# Substitutions in a minibinder designed against an Acetobacteraceae thioesterase

The target was a thioesterase from Acetobacteraceae.

Target sequence: MTSTEAGNGSCARPPGFRALPLPKGLGVGEPGFHEASGGFDVAARDGKLLAGFVVEPRHCNHVGVCHGGMIATVFDGYLAMAAMFANHLQVPIMPTMSLTVDFLAPGLLGKWIGFSADVLRVTRTVAFVQGLAMVDGEPIARASGLYRRLAADPDGPDTGQLLREFLQADD

Starting binder sequence: MTTEELRAARFELRYKISILRALLKRADDPEAREMIAELLEEAREELKIVKEEIRRRRRRRRRR

Predicted starting complex, target first:
């Protein structure tokens, strides 16, 4: 037995998570918002897309607490992708119609903030998704998102399938 | 590039192509359409190269 198994999830990226490689500025070569904010990591587990990031100084206010805007930024992108992942949607993006975030506790410098989602409903025109952000097994934020479904591209890829292939998850 | 980096590049390029196709369908301005089409062609060429390298590495690993 070793003490190294204690504190799991406190400082390190969990196994299976990989940095999400979104496009960096379409055609101008400048970092987009995802990269400029530091981005986030994703994993597939039990048919669900998970996300997270380690809190770094660039995420924090002057006292070492992760800015709520960074947490909201990850929720915003992640919940949409979670819906596309779970429902095999053939759209590249789903614009945010509404995002509500409740901040429950601080995310401290050096901690892994893990995100999970429940896709509540997907209709022809909208997706309803909720999520939790967790540190060390405790919720630090919750969110609900409403996303507009753009018209599917029948010749385009299934975004969720692209994510599965990137993460080596089976369909 | 590592195999992991190639897989990340493949995902990024496929996603970029999907976005560019959607933008092209909605663009009415001829100058914007031309710019988007050029970016789309460039991304497709980059993807072709990445896919060929992934295929080449898979063949070498799987075959005897």
């Amino acid at each position: 037995m070793t003490s190294t198994e204690a504190g799991n999830g406190s400082c390190a990226r969990p196994p299976g998570f990989r940095a999400l490689p979104l496009p960096k500025g379409l055609g101008v070569g400048e970092p987009g918002f995802h990269e400029a904010s530091g981005g986030f990591d994703v994993a597939a587990r039990d048919g669900k897309l998970l996300a997270g990031f380690v809190v770094e100084p660039r995420h924090c206010n002057h006292v070492g607490v992760c800015h709520g805007g960074m947490i909201a930024t990850v929720f915003d992108g992640y919940l949409a992708m979670a819906a596309m992942f779970a429902n095999h949607l053939q759209v590249p993006i789903m614009p945010t119609m509404s995002l509500t975030v409740d901040f429950l506790a601080p995310g401290l410098l050096g901690k892994w903030i893990g995100f999970s989602a429940d896709v509540l409903r997907v209709t022809r025109t909208v997706a309803f998704v909720q999520g939790l952000a967790m540190v060390d097994g405790e919720p630090i934020a919750r969110a609900s998102g409403l996303y507009r479904r753009l018209a599917a591209d029948p010749d385009g890829p299934d975004t969720g399938q692209l994510l599965r292939e990137f993460l080596q998850a089976d369909d | 590039m590592t195999t992991e980096e190639l897989r990340a590049a493949r995902f990024e390029l496929r996603y970029k192509i999907s976005i560019l196709r959607a933008l092209l369908k909605r663009a009415d301005d001829p100058e914007a359409r031309e710019m988007i089409a050029e970016l789309l062609e460039e991304a497709r060429e980059e993807l072709k190269i990445v896919k060929e390298e992934i295929r080449r590495r898979r063949r070498r690993r799987r075959r005897r």

All structures and effects on binding described here were computational predictions, plausible at best, and none was measured.

## E4D

Binder Glu4, near the start of the first helix, formed a salt bridge with target Arg18. What E4D did, in essence, was leave predicted binding as it was. The shorter aspartate only grazed Arg18, suggesting that the salt bridge contributed little. The starting design remained the parent sequence.

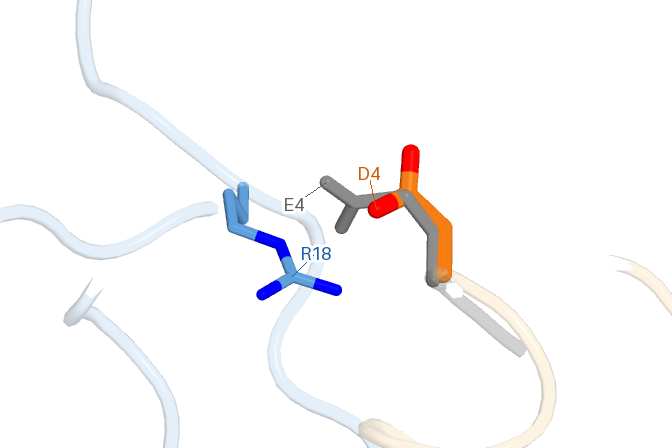
E4D beside target Arg18, with the old side chain in gray, the new one in orange and target residues in blue. The close-ups each come from a single predicted structure, whose polar contacts are dashed; a bond that most other predictions lack is treated as absent in the text.

## R7Y

Binder Arg7, a turn further along, lay near the like charge of target Arg18 and hydrogen-bonded to the Phe166 backbone. Following R7Y, predicted binding was essentially unaltered. Tyrosine contacted target Ala169 and Asp170 and hydrogen-bonded to the Asp170 backbone. Binder Thr3 reached target Asp171, but the Glu4 salt bridge was lost, so gains and losses may have cancelled. The substitution was not retained.

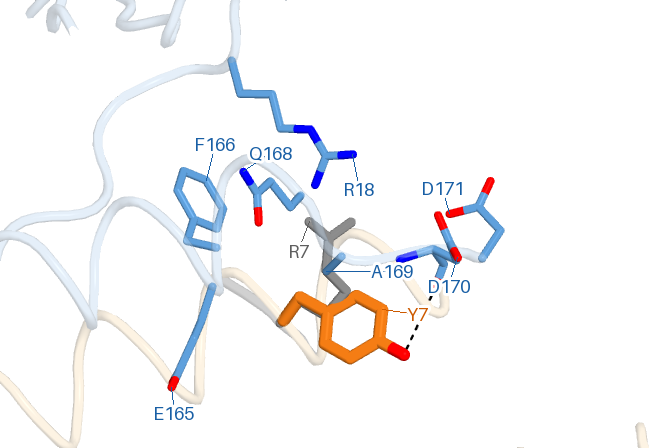
R7Y with target Arg18, Glu165, Phe166 and Gln168 through Asp171.

## E4H

Binder Glu4, the partner of target Arg18, was next replaced with histidine. Binding was modelled for E4H, which neither helped nor hurt. Histidine made only marginal contact with Arg18, again implying that the charge pair was dispensable. Glu4 was kept.

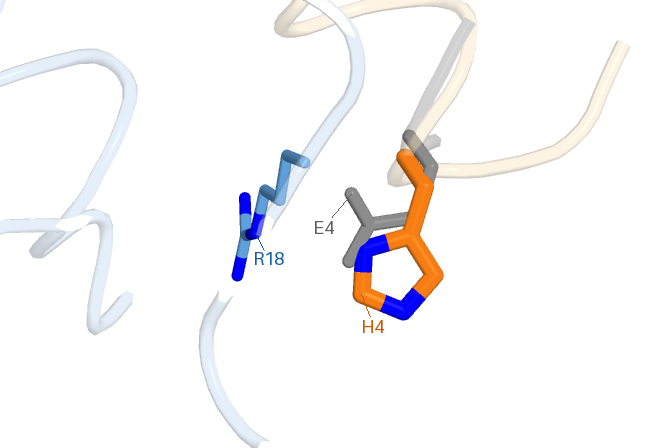
E4H beside target Arg18.

## L39F

Binder Leu39, in the second helix, rested against Gly27 in a target loop. The predicted effect of L39F on binding was neutral. Phenylalanine contacted target Leu26 instead, apparently trading one peripheral contact for another. The parent sequence was unchanged.

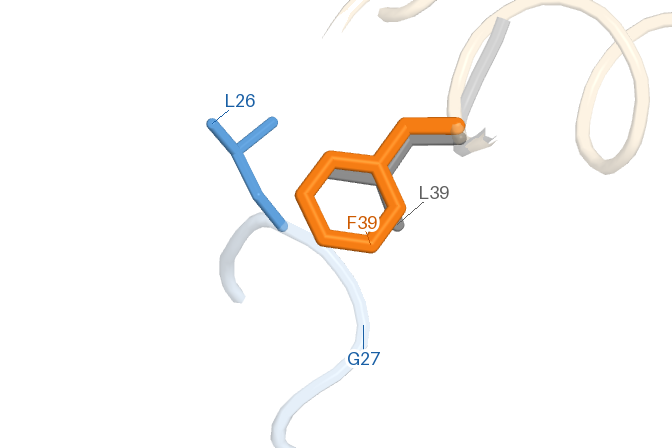
L39F with target Leu26 and Gly27.

## F11T

Binder Phe11, in the first helix, lay against target Leu20 and Pro21 from a loop and Leu162, Leu163 and Phe166 from a helix. What F11T did was sharply reduce predicted binding. The variant could not be placed reliably on the target, so its contacts were unknown. A small, polar threonine probably could not fill this hydrophobic site, and Phe11 was retained.

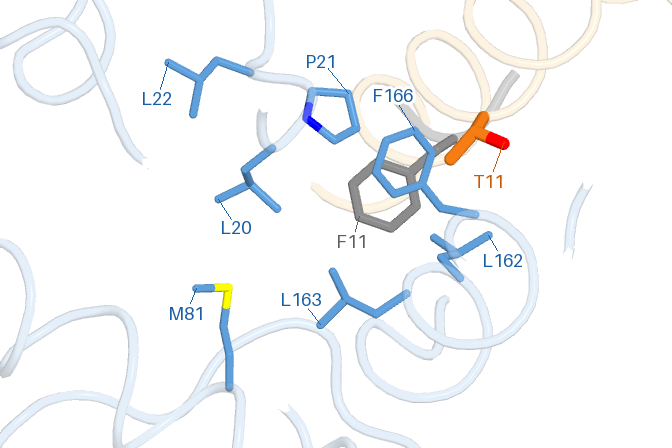
F11T with target Leu20, Pro21, Leu22, Met81, Leu162, Leu163 and Phe166.

## K25Y

Binder Lys25, late in the first helix, formed a salt bridge with target Asp153. Following K25Y, predicted binding was enhanced. Tyrosine lay along the target loop from Ala151 to Pro154, where its flat ring probably suited the alanine and proline surfaces better than a flexible, charged chain. Elsewhere, binder Leu20 met target Leu26, binder Arg26 met target Leu150, and binder Arg21 hydrogen-bonded to the target Asp155 backbone. This variant became the parent sequence.

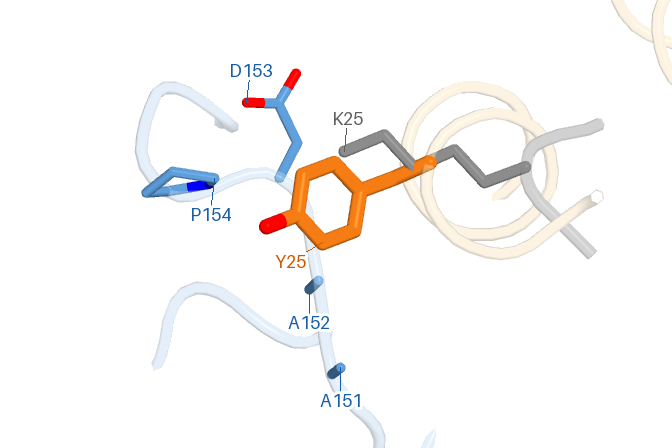
K25Y with target Ala151, Ala152, Asp153 and Pro154.

## A8D

Binder Ala8, early in the first helix, touched target Pro21. Binding was modelled for A8D, which made little difference. Aspartate kept that contact and paired with target Arg18, while a salt bridge present in the parent, between binder Arg7 and target Asp170, disappeared. The two changes may have offset each other, and Ala8 was kept.

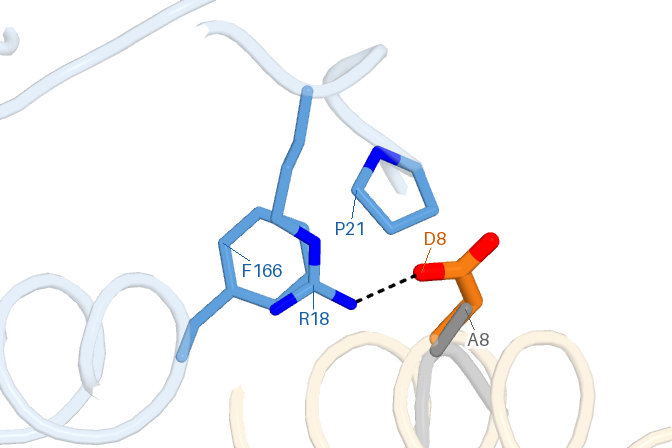
A8D with target Arg18, Pro21 and Phe166.

## S18H

Binder Ser18, midway along the first helix, contacted target Pro92 and Pro157. The predicted effect of S18H on binding was favorable. Histidine kept both contacts, reached target Val91 and Leu162, and hydrogen-bonded to Thr159. The imidazole seemingly filled space left by serine while satisfying a polar partner. This evidently outweighed the contacts lost by binder Arg7, Ile19 and Arg26 with target Asp170, Ile93 and Leu150, respectively. S18H joined K25Y in the parent sequence.

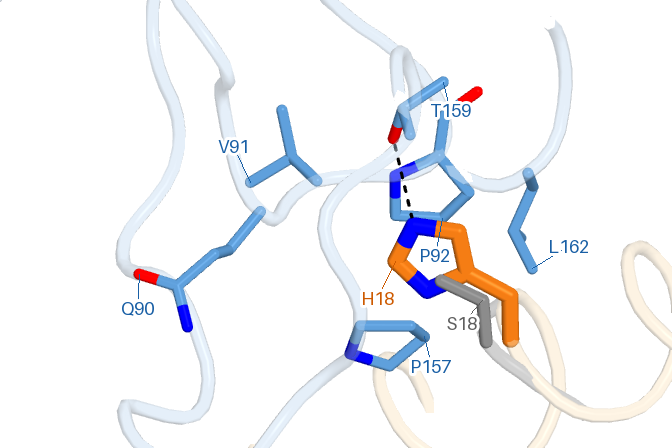
S18H with target Gln90, Val91, Pro92, Pro157, Thr159 and Leu162.

## H18F

The newly placed binder His18 touched target Val91, Pro92, Pro157 and Leu162 and hydrogen-bonded to Thr159. What H18F did was greatly weaken predicted binding. Phenylalanine lost Thr159 and Leu162 and instead reached target Gln90, Asp153 and Gly156, while binder Tyr25 lost target Ala152 and Pro154. The larger, nonpolar ring could not make the hydrogen bond and probably disturbed the neighboring loop contacts. His18 was retained.

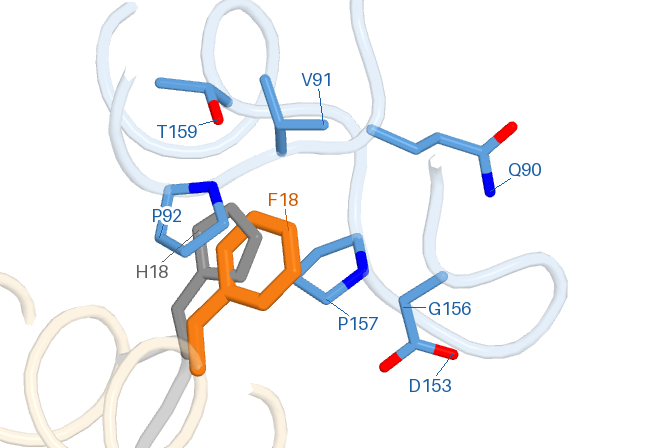
H18F with target Gln90, Val91, Pro92, Asp153, Gly156, Pro157 and Thr159.

## R26Y

Binder Arg26, toward the end of the first helix, only brushed target Leu150 and Ala151. Following R26Y, predicted binding was reduced. Tyrosine settled against Ala151 and hydrogen-bonded to its backbone, so the contacts did not explain the decline. The substitution was dropped.

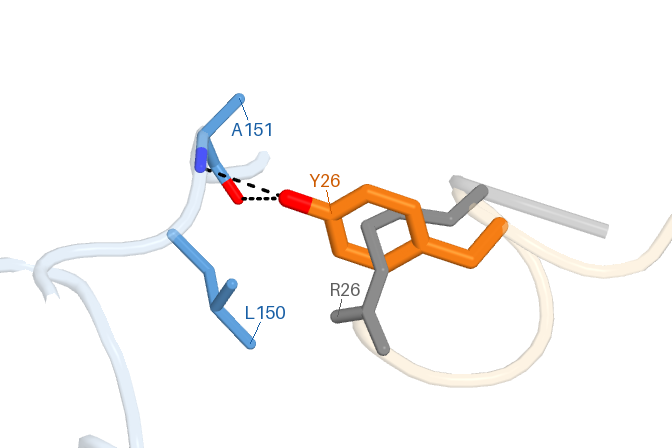
R26Y with target Leu150 and Ala151.

## E4W

Binder Glu4 still formed its salt bridge with target Arg18. Binding was modelled for E4W, which hurt it. Tryptophan lay against Arg18 without pairing with its charge. Because aspartate and histidine had given up the salt bridge harmlessly in the earlier parent, the bulky, hydrophobic indole was the likelier cause. Glu4 stayed.

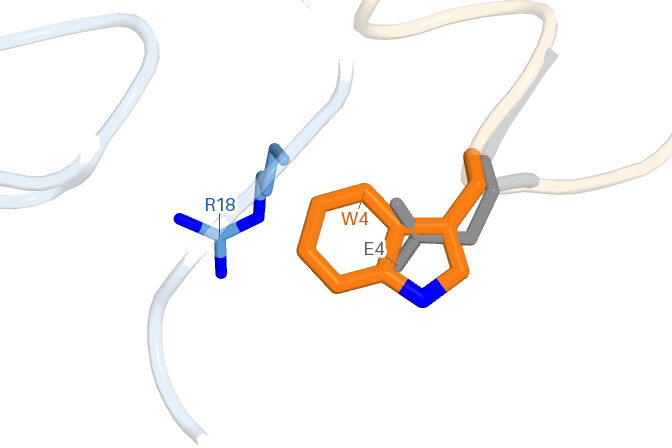
E4W beside target Arg18.

## I19R

Binder Ile19, in the first helix, contacted target Pro23 and Pro92. The predicted effect of I19R on binding was unfavorable. Arginine kept only Pro92; binder Glu12 also lost its salt bridge to target Lys24, and binder Lys16 lost target Leu26. A long, positive side chain may have unsettled this largely nonpolar, lysine-bearing target loop. The variant was set aside.

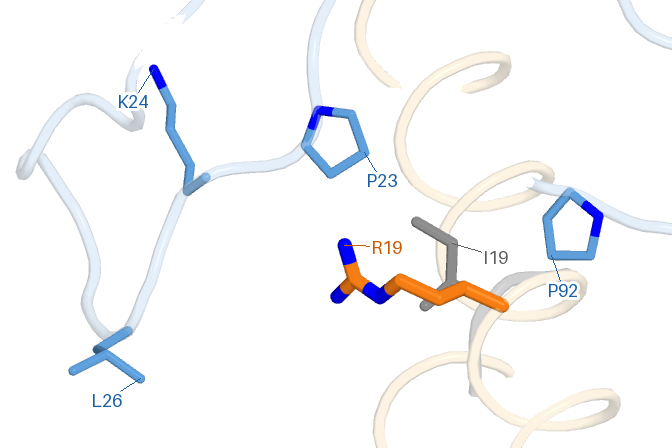
I19R with target Pro23, Lys24, Leu26 and Pro92.

## I19S

Binder Ile19, between target Pro23 and Pro92, was then changed to serine. What I19S did was leave predicted binding about where it had been. Serine also kept only Pro92, but spared the neighboring interactions. The arginine penalty therefore probably reflected size or charge more than loss of the Pro23 contact. Ile19 remained in the parent sequence.

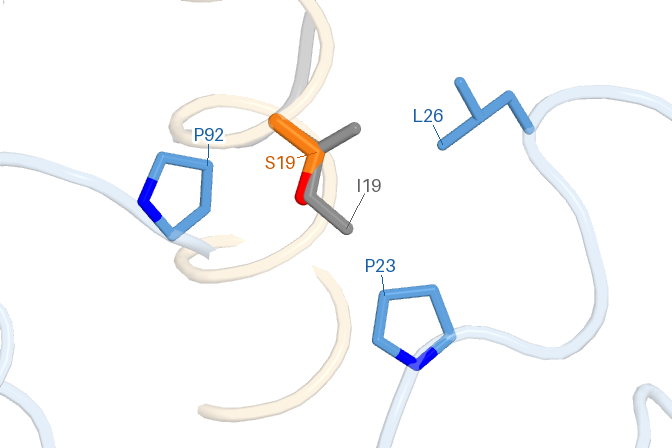
I19S with target Pro23, Leu26 and Pro92.

## H18I

Binder His18 spanned target Val91, Pro92, Pro157 and Leu162, with its hydrogen bond to Thr159. Following H18I, predicted binding was strongly reduced. Isoleucine touched only the two prolines. Binder Tyr15 and Ile19 lost their packing against target Pro92, and binder Arg21 lost its bond to the target Asp155 backbone, although binder Arg7 regained target Asp170. The branched, nonpolar side chain probably fitted poorly and, like phenylalanine, upset its neighbors. His18 was kept.

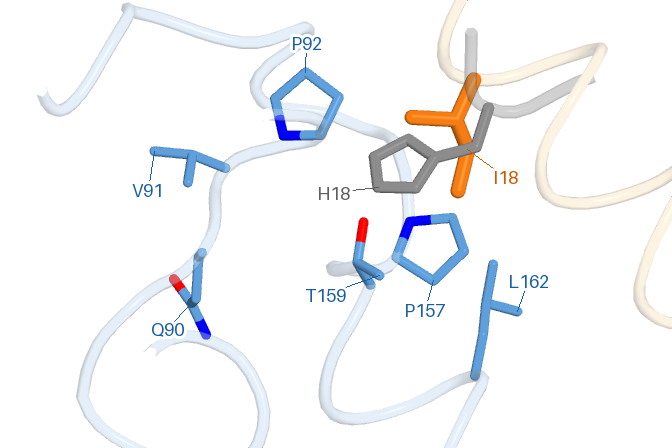
H18I with target Gln90, Val91, Pro92, Pro157, Thr159 and Leu162.

## R58K

Binder Arg58, late in the second helix, contacted Asp171, the last residue of the target sequence. Binding was modelled for R58K, which neither helped nor hurt. Lysine preserved both the contact and the positive charge, presumably making the two interchangeable here. The substitution was not carried forward.

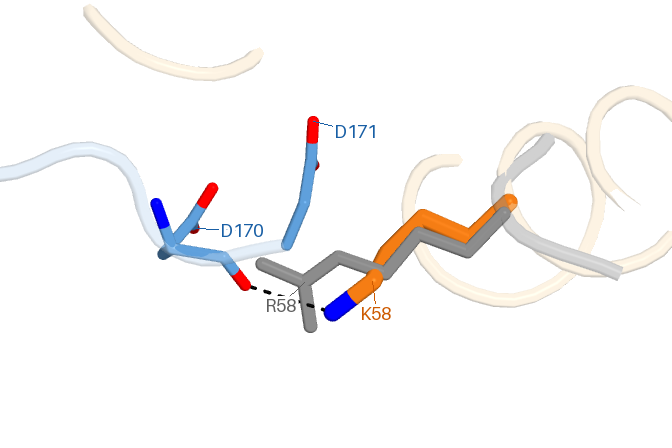
R58K with target Asp170 and Asp171.

## R26Q

Binder Arg26, in loose contact with target Leu150 and Ala151, was replaced with glutamine. The predicted effect of R26Q on binding was neutral. Glutamine hydrogen-bonded to the Ala151 backbone, as tyrosine had. That bond thus seemed to add little, and the position may simply have accommodated flexible polar chains better than a ring. Arg26 stayed.

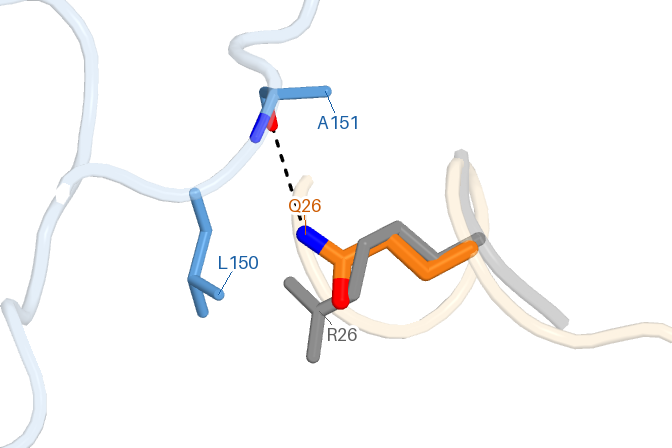
R26Q with target Leu150 and Ala151.

## R14K

Binder Arg14, in the first helix, lay against target Leu162 and formed a salt bridge with Glu165. What R14K did was leave predicted binding essentially unchanged. Lysine reproduced both interactions, suggesting that an aliphatic stem with a positive tip was sufficient. The parent sequence kept Arg14.

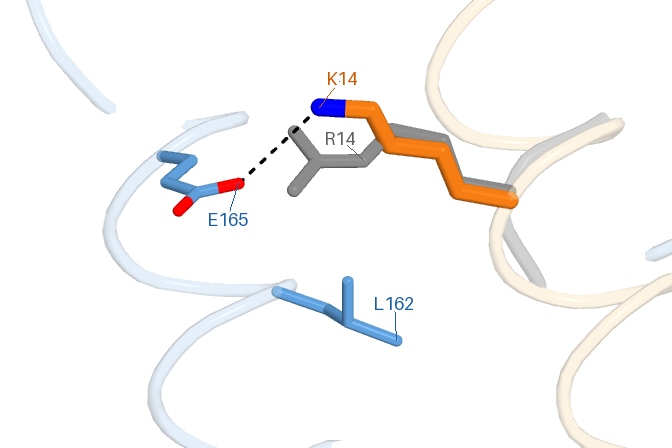
R14K with target Leu162 and Glu165.

## Y25R

Binder Tyr25 covered target Ala152, Asp153 and Pro154 in the current parent. Following Y25R, predicted binding was reduced. Arginine formed a salt bridge with Asp153, as the original lysine had, but touched neither flanking residue. Binder His18 also lost target Leu162, and binder Arg21 its bond to the target Asp155 backbone. Broad ring contact again appeared more useful than charge pairing, and Tyr25 was retained.

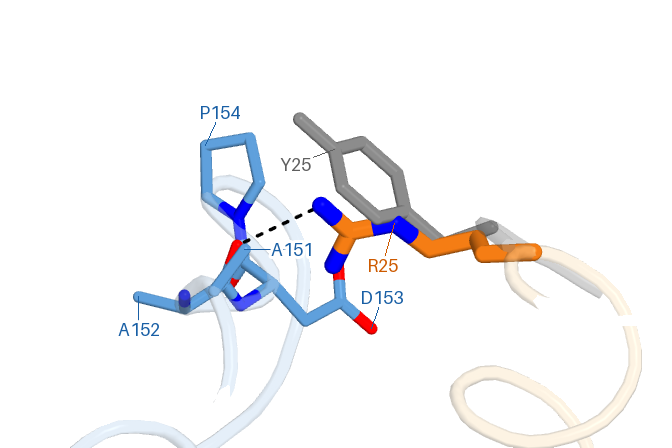
Y25R with target Ala151, Ala152, Asp153 and Pro154.

## A22F

Binder Ala22, between His18 and Tyr25 on the same helical face, touched only target Pro92. Binding was modelled for A22F, which improved it. Phenylalanine contacted target Val91, Pro92, Leu150 and Ala152, probably filling a hydrophobic gap between the two loops. In addition, binder Arg10 formed a salt bridge with target Asp171, and binder Arg26 hydrogen-bonded to the target Ala151 backbone. A22F was carried forward.

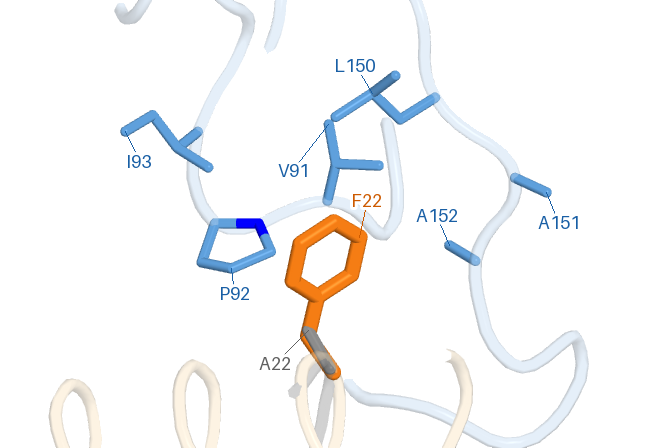
A22F with target Val91, Pro92, Ile93, Leu150, Ala151 and Ala152.

## Final design

The best design combined S18H, A22F and K25Y. It was predicted to bind far better than the starting design, and its interface was modelled with confidence.

Final binder sequence: MTTEELRAARFELRYKIHILRFLLYRADDPEAREMIAELLEEAREELKIVKEEIRRRRRRRRRR

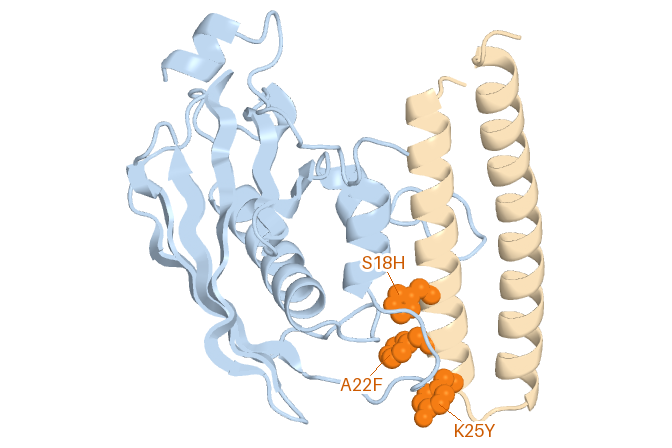
The whole final complex, with the target in pale blue, the binder in pale orange and side chains differing from the start as orange spheres.

## What the predictions favored

The predictions favored a row of rings along the binder's first helix. Position 11 appeared to need a large hydrophobic side chain against target Leu20, Pro21, Leu162, Leu163 and Phe166. Position 18 did best with histidine, which fitted among nonpolar residues while hydrogen-bonding to target Thr159. Phenylalanine at position 22 bridged the target loops bearing Pro92 and Leu150, and tyrosine at position 25 covered target Ala152 through Pro154. Binder Tyr15 also made broad contacts, including a hydrogen bond to the target Pro92 backbone, but was never varied.

The charged positions were generally more permissive. Lysine served as well as arginine at binder positions 14 and 58, and making or breaking a salt bridge to target Arg18 did not by itself appear to change predicted binding.

The predictions argued against a small polar residue at binder position 11, phenylalanine or isoleucine at 18, arginine at 19, and a positive side chain in place of Tyr25. Rings at the margins brought no predicted benefit at positions 7 and 39, and tryptophan at 4 and tyrosine at 26 were detrimental. Aromatic side chains were favored where they could fill a gap or lie along a nonpolar stretch of the target while preserving nearby hydrogen bonds.